# A helical minibinder against a VOC family protein

The target was a VOC family protein from Eubacteriales, possibly a single domain of it. The binding site consisted mostly of loops, with smaller contributions from helices and strands, and mixed hydrophobic side chains with charged ones. The binder was a helical protein of 92 residues.

Target sequence: MMKLEHVAIWTHQLESLKEFYVRYFGAEPNEKYVTEEDFDGRFTSYFLSFASGARLELMMLDCIPQGDNIRGFESTGLTHIAFSVDTQEELDRIFAELESGRVPIIGRPRMTGDGYYEACVLDPDGNRVEITVTP

Starting binder sequence: GEDAAERARRIKNAIEDVSDRAIFKYSMRKLYKYADSDEARDDVADQLEFLQDSGALQEFLDAAWDYFDAGGDDAEELLNVLKRVYEEVKNR

Co-folded model of the target and the binder:
């Protein structure tokens, strides 16, 4: 049976991004991996594990171009990450922690027209992170 | 010359607060999507650079934060937020 094992993100602020997912989304990081073998420079990464078993890989290497979508929405690629929780009460609790931590809020918790209860914030790189209660 | 996106990137890189940088990056995606000519994008960059040079960029960041927190998601409305902050600072 096929499972999504992980997705990966290039970042130029590895520690800030790791601490964000650890603090607010229950991520369990492995030991930081560091190598200069097979890379033009010092490569560093973390794997972040979540209760579901899927992982998020965070990677940093100075020579990777900054992928800012400042020219509007024009870059193709992955657009957001979504986490689900079991209840509206759990989502509200997590949202309160995000708000007290001054995490940028793009969407406060609300019911969507199709029955999802969800909120949306930005991670340290400005990526959209959705939190939802699926029916 | 340096295009509007590179001008915005330089401003972004000077922002020390992580949340403020995220708000700035998100704001620029919306503004440059709406500003669909080189002239319009240059006007946005001019206003942001003016605010930065005047020590008032934080006023735009705070206003953008409030706009998004209130559920704002319209690029033209965000541009008007920038213009309002710009005019207020300019007229001091």
């Amino acid at each position: 049976m096929m499972k999504l094992e992980h997705v990966a993100i290039w970042t130029h602020q590895l520690e800030s991004l790791k601490e964000f997912y650890v603090r607010y989304f229950g991520a369990e990081p492995n030991e930081k991996y560091v190598t200069e073998e097979d890379f033009d420079g010092r490569f560093t990464s973390y794997f972040l594990s979540f209760a579901s078993g899927a992982r998020l890989e965070l990677m940093m290497l100075d020579c990777i171009p900054q992928g800012d979508n400042i020219r509007g929405f024009e870059s193709t690629g992955l657009t957001h990450i979504a986490f689900s929780v079991d209840t509206q009460e759990e989502l509200d609790r997590i949202f309160a922690e995000l708000e007290s931590g001054r995490v940028p809020i793009i969407g406060r918790p609300r019911m969507t027209g199709d029955g999802y209860y969800e909120a949306c914030v930005l991670d340290p790189d400005g990526n959209r992170v959705e939190i939802t209660v699926t029916p | 010359g340096e295009d509007a996106a590179e001008r915005a990137r330089r401003i972004k890189n000077a922002i020390e607060d992580v949340s403020d940088r995220a708000i700035f990056k998100y704001s620029m995606r919306k503004l440059y999507k709406y500003a669909d000519s080189d002239e319009a994008r240059d006007d946005v960059a001019d206003q942001l650079e003016f605010l930065q040079d005047s020590g008032a960029l934080q006023e735009f960041l705070d206003a953008a934060w409030d706009y998004f927190d209130a559920g704002g998601d319209d690029a033209e409305e965000l541009l008007n937020v920038l213009k309002r902050v710009y005019e207020e600072v300019k007229n001091r």

All structures and outcomes here were computed, and none was checked by experiment.

At the start, binder helix 1 lay beside the target loop around D68, I70 and R71. Helix 2 spanned that loop and the region of target P104, L122 and P124, while helix 4 met the target between R102 and R108. Each step made one or two swaps in the parent sequence, meaning the best binder so far, and was judged against it.

## Around target D68 and P104

The first step, K25I, lowered predicted affinity. Binder K25, in helix 2, had formed a salt bridge with target D68 and a hydrogen bond to the backbone of target D125. Isoleucine can make neither, which probably explains why the variant could not be placed reliably on the target.

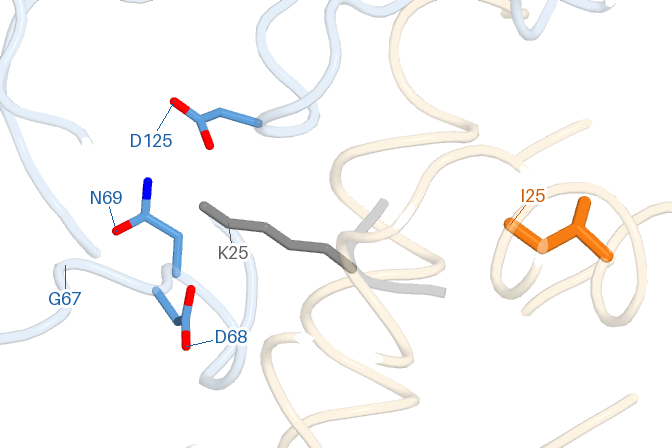
K25I overlaid on the parent pose near target D68 and D125, with the old side chain gray, the new one orange and target residues blue. Throughout, dashed lines are the polar contacts of just the one model drawn; some don't hold up in repeat predictions, and the text doesn't count them.

R9N/W65L also gave lower predicted affinity. In helix 1, R9 had touched target Q66 and paired with D68; in helix 4, W65 had covered target R102, V103 and P104. No dependable binding mode emerged. Losing the broad tryptophan ring was a plausible cause, though neither swap was tested alone.

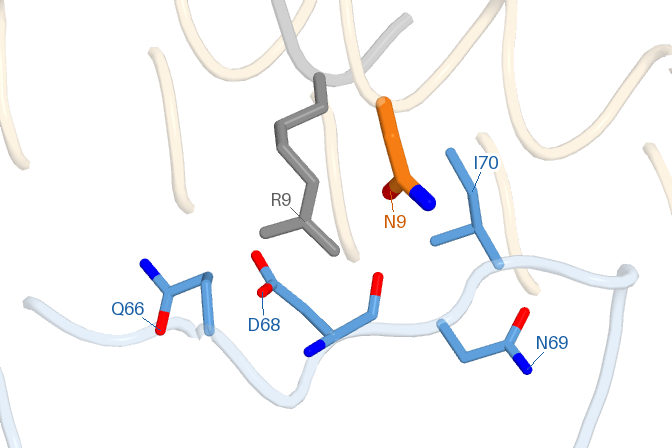
R9N beside target Q66, D68, N69 and I70.

With R9E/S19N, predicted affinity was higher, and this variant became the parent sequence. Binder E9 stayed against target Q66 but gave up the D68 salt bridge, which was evidently dispensable. In helix 2, N19 kept serine's hydrogen bond to the target R102 backbone and its contact with P104. Binder A22 and K33 newly reached target P124 and E74, respectively, suggesting that the pair of swaps seated helix 2 better.

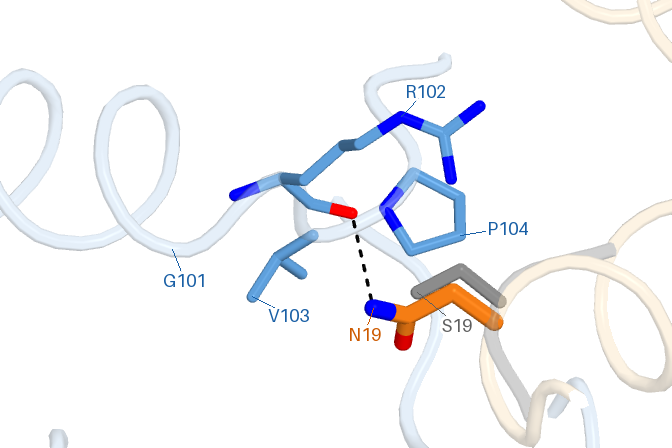
S19N beside target G101, R102, V103 and P104.

N19I/K33M left predicted affinity far lower, with no trustworthy pose. Isoleucine removed the side-chain amide that could bond to the target backbone, and methionine removed a positive charge next to target E74. Either loss of polarity in helix 2 could have contributed.

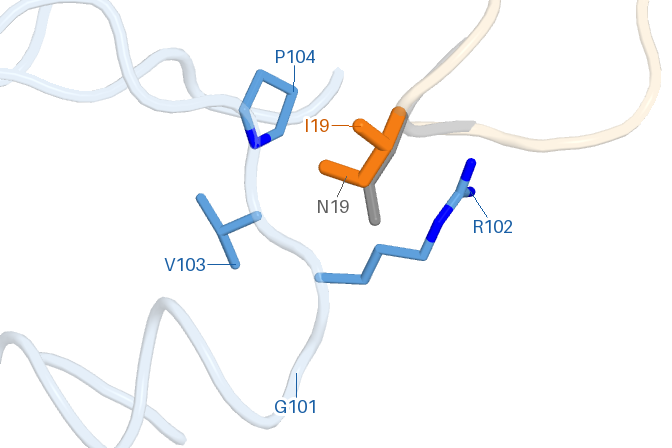
N19I overlaid on the parent pose near target G101 to P104.

## Helix 4 and the target's I70 loop

D69A raised predicted affinity and was carried forward. In helix 4, D69 had formed a salt bridge with target R108. Alanine instead rested against target I105 and made a backbone hydrogen bond to R108, while binder W65 gained contact with target E99 and a hydrogen bond to the R102 backbone. A small side chain apparently allowed a fit worth more than the charge pair.

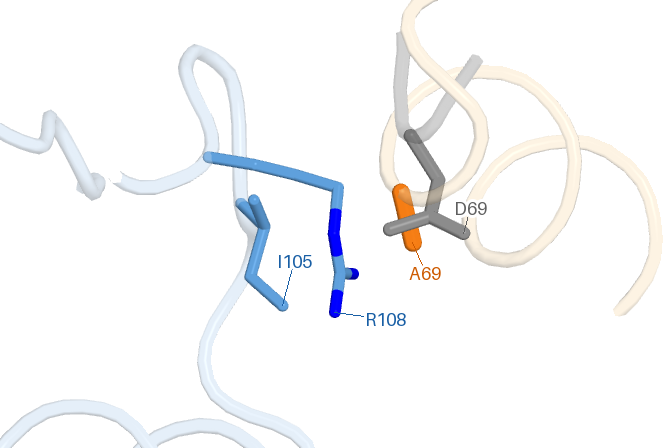
D69A with target I105 and R108.

Predicted affinity fell with A5Q/D62W. In helix 1, Q5 added a hydrogen bond to its existing partner, target R71. In helix 4, however, W62 only grazed target R102, where aspartate had made a salt bridge, and binder W65 lost target E99. Those losses may have outweighed the new bond.

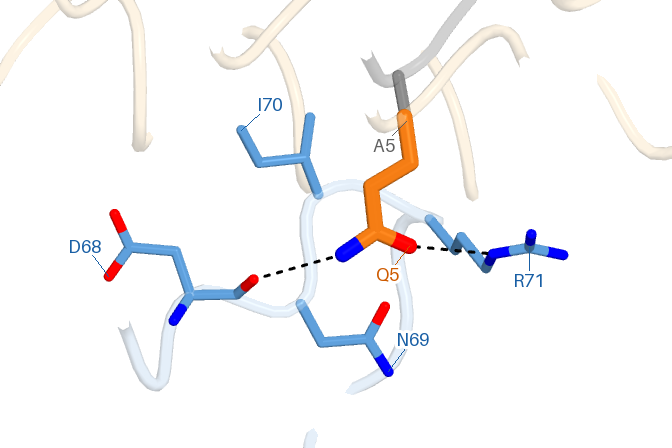
A5Q beside target D68, N69, I70 and R71.

M28F, in helix 2, lowered predicted affinity. Phenylalanine leaned on target I70 as methionine had, and binder R29 gained contact there. Binder Y32 lost its hold on I70, though, and binder D66 lost a salt bridge to target R102. The rigid ring may have shifted the fit unfavorably in this parent sequence.

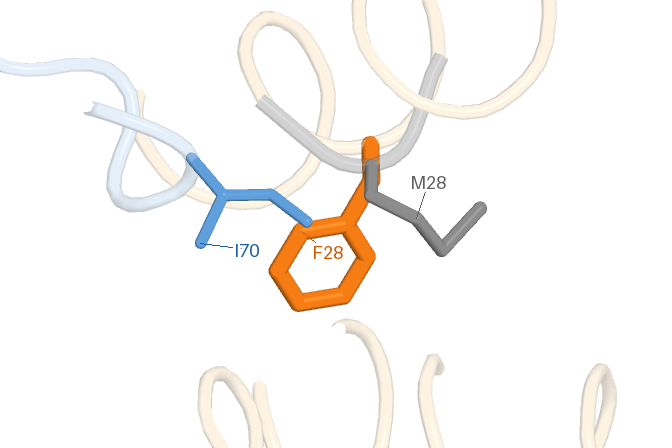
M28F next to target I70.

After R29I, predicted affinity was essentially unchanged, and the parent sequence stayed. This helix 2 arginine had touched target G72 and paired with E74, whereas isoleucine merely brushed target N69 and G72. Surface salt bridges compete with water, so this one may have contributed little.

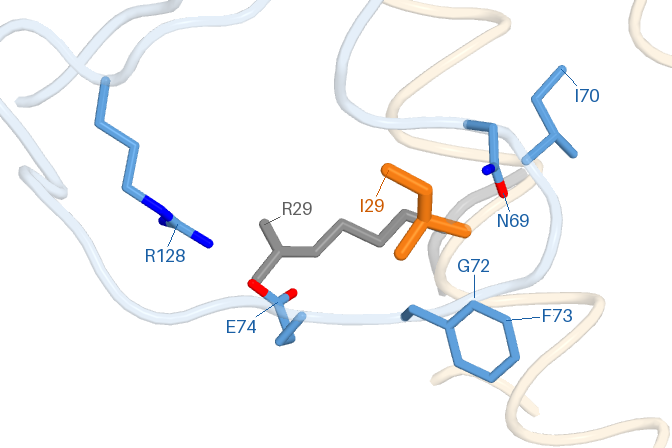
R29I among target N69, G72, F73 and E74.

A69I sent predicted affinity far lower, and no reliable complex was modelled. Binder A69 had sat close to target I105 and R108, probably leaving too little room for a bulky side chain branched near the backbone. Alanine thus ranked above both aspartate and isoleucine.

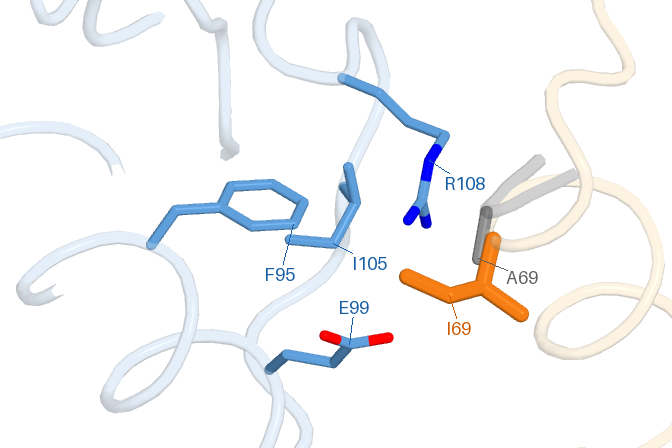
A69I with target F95, E99, I105 and R108.

I23L/M28F produced higher predicted affinity, and both swaps entered the parent sequence. Binder L23 still met target P104, and F28 still met target I70. Along helix 2, V18, N19 and A22 gained contacts with target S16, V103 and P124, respectively. Since M28F alone had been unfavorable in the same parent, I23L made the difference, at least alongside F28. Leucine branches farther from the backbone and suits helices better than isoleucine, which may have helped helix 2 settle.

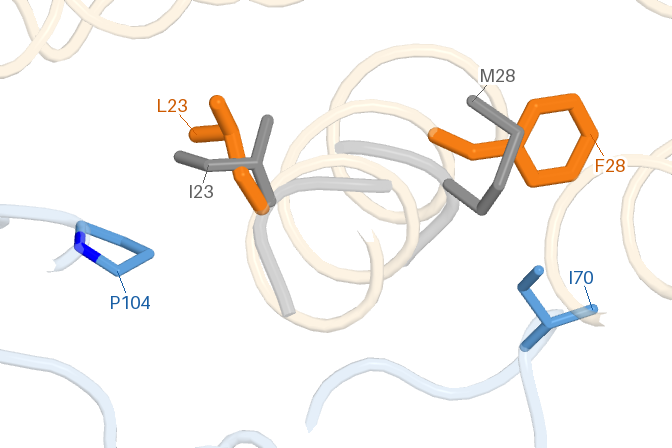
I23L/M28F with target P104 and I70.

## The edge near target I105 and R108

Predicted affinity was far lower for G71D. Binder G71, in a loop after helix 4, had scarcely reached target R108. Aspartate made fuller contact, but binder N19 lost target V103, and binder R29 lost target I70 and a hydrogen bond to the F73 backbone. Glycine may have permitted a loop shape that aspartate could not easily adopt.

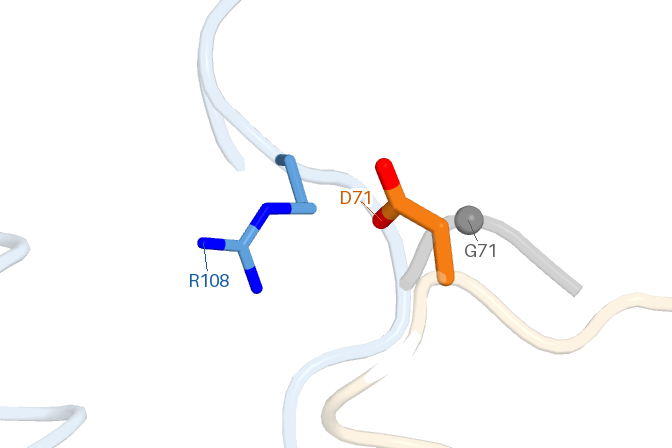
G71D next to target R108.

F68E lowered predicted affinity sharply. This helix 4 phenylalanine had only skimmed target I105, and glutamate made no lasting target contact, so direct contacts explained little. The ring may have supported the binder's own packing, consistent with losses elsewhere, including the salt bridge from binder D66 to target R102.

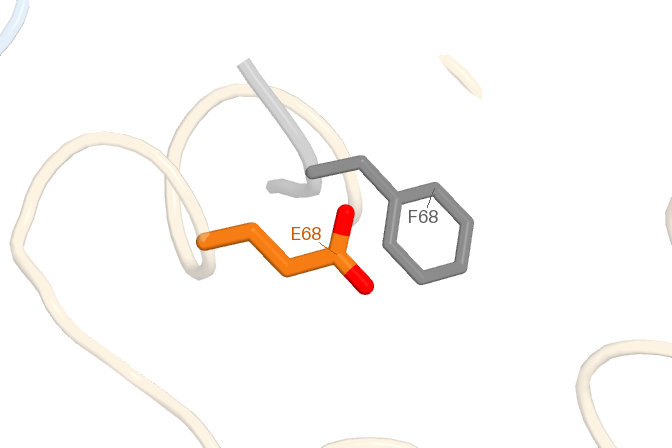
F68E, with the parent binder overlaid on the variant's pose.

Y26F/F68Y came out lower in predicted affinity. In helix 2, F26 retained tyrosine's contacts with target I106 and L122, while binder Y68 remained at the fringe of target I105. Binder V18 lost target S16. One hydroxyl had been removed and another added, and the contacts did not reveal which mattered.

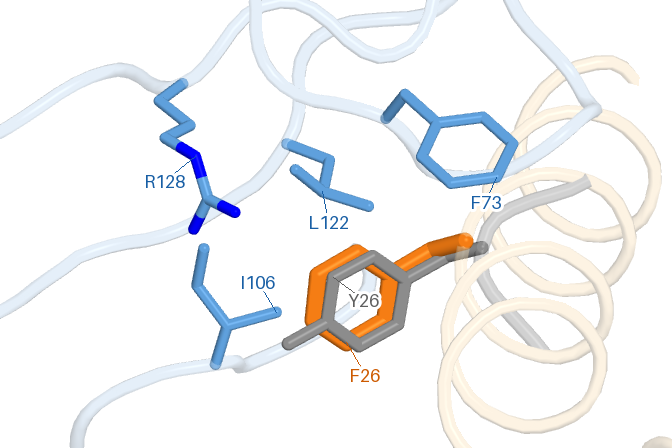
Y26F among target F73, I106, L122 and R128.

## Along the face of helix 2

For A22L/L23Y, predicted affinity dropped steeply, and the binder found no convincing placement. Binder A22 and L23 had fitted against target P124 and P104, respectively. Enlarging both side chains probably crowded these rigid prolines, although the separate effects were unresolved.

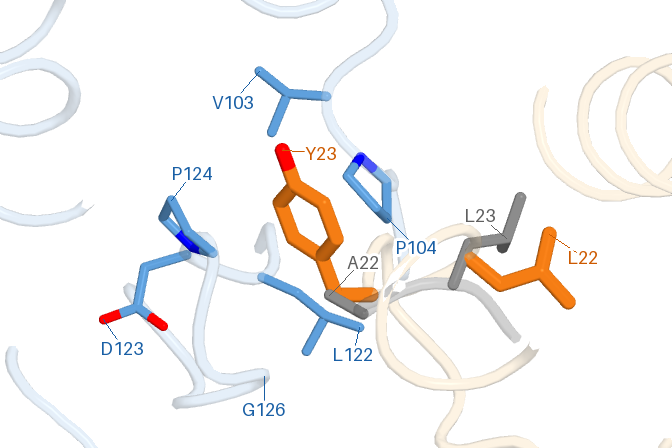
A22L/L23Y overlaid on the parent pose near target P104, L122 and P124.

F28V left predicted affinity about level, so the parent sequence kept F28. Valine hardly reached target I70, but binder Y32 moved from target R71 onto I70, and binder K33 met target F73. Neighboring residues seemed to compensate for the smaller side chain.

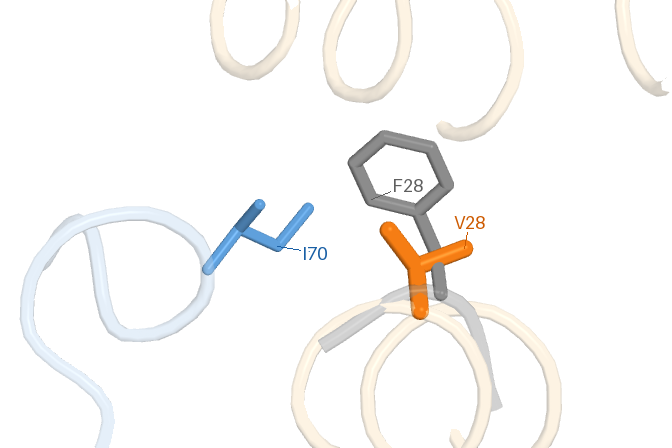
F28V next to target I70.

N19M/R21N resulted in much lower predicted affinity. Binder N19 had hydrogen bonded to the target G101 backbone and nestled against V103 and P104, while binder R21 had bonded to target Q13. Neither replacement held a steady contact, and helix 1 lost its contacts with target R71. Together, the two polar residues had probably anchored this end of helix 2.

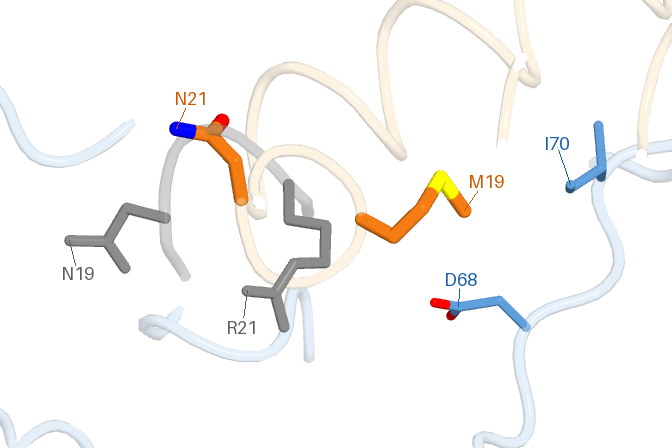
N19M/R21N, with the parent binder overlaid on the variant's pose and target D68 and I70 drawn.

A5L/Y26V likewise made predicted affinity far lower. Binder L5 lost alanine's contact with target R71, and the salt bridge from binder D3 to that arginine disappeared. Binder V26 still touched target L122 but no longer reached I106. Added bulk in helix 1, lost reach in helix 2, or both could have been responsible.

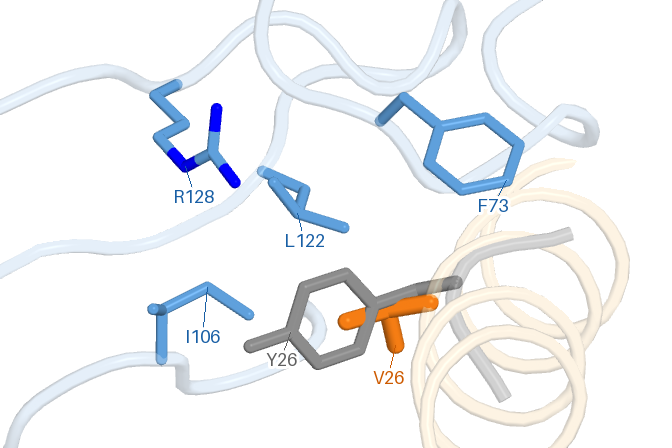
Y26V among target F73, I106, L122 and R128.

With V18N/A22I, predicted affinity was lower. Binder N18 traded valine's packing against target S16 and P124 for a hydrogen bond to the P124 backbone. Binder I22 spread across target P104, L122 and P124 to G126, yet binder R21 and K25 lost their hydrogen bonds to target Q13 and D125, respectively. The larger side chain may have gained its contacts by displacing its neighbors.

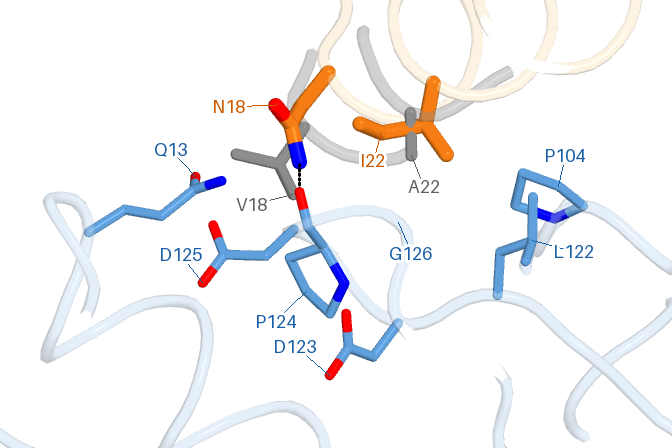
V18N/A22I near target Q13, P104, L122, P124 and D125.

## The whole interface

The best design of the series carried R9E/S19N/I23L/M28F/D69A. Its predicted affinity was far higher than that of the start, and its interface was modelled with confidence.

Final binder sequence: GEDAAERAERIKNAIEDVNDRALFKYSFRKLYKYADSDEARDDVADQLEFLQDSGALQEFLDAAWDYFAAGGDDAEELLNVLKRVYEEVKNR

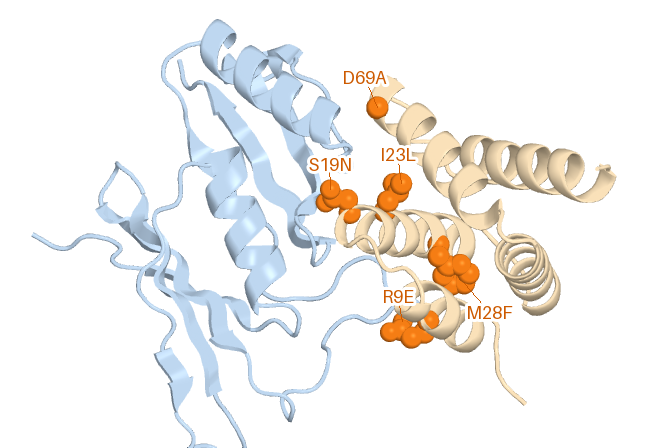
The final complex, with the target pale blue, the binder pale orange and side chains that differ from the start as orange spheres.

The predictions favored an interface carried by helices 2 and 4. On helix 2, they favored compact nonpolar residues against the target's prolines, with V18 and A22 at target P124 and L23 at target P104, and an aromatic Y26 spanning target I106 and L122. Polar binder residues flanked this patch: N19 bonded to the target backbone, R21 reached target Q13, and K25 engaged target D68 and D125. Several of these preferences rested on paired swaps. Binder positions 28 and 29 were more tolerant, although the effect at 28 depended on the surrounding sequence.

On helix 4, the favored arrangement had the broad W65 ring over target R102 and V103, acidic D62 and D66 paired with target R102, and a small alanine at position 69. Binder F68 and G71 were worth keeping despite minimal target contact. The predictions argued against adding bulk at binder positions 22 and 69, replacing the polar anchors at 19 and 25 with hydrophobic residues, and placing acidic side chains at 68 or 71.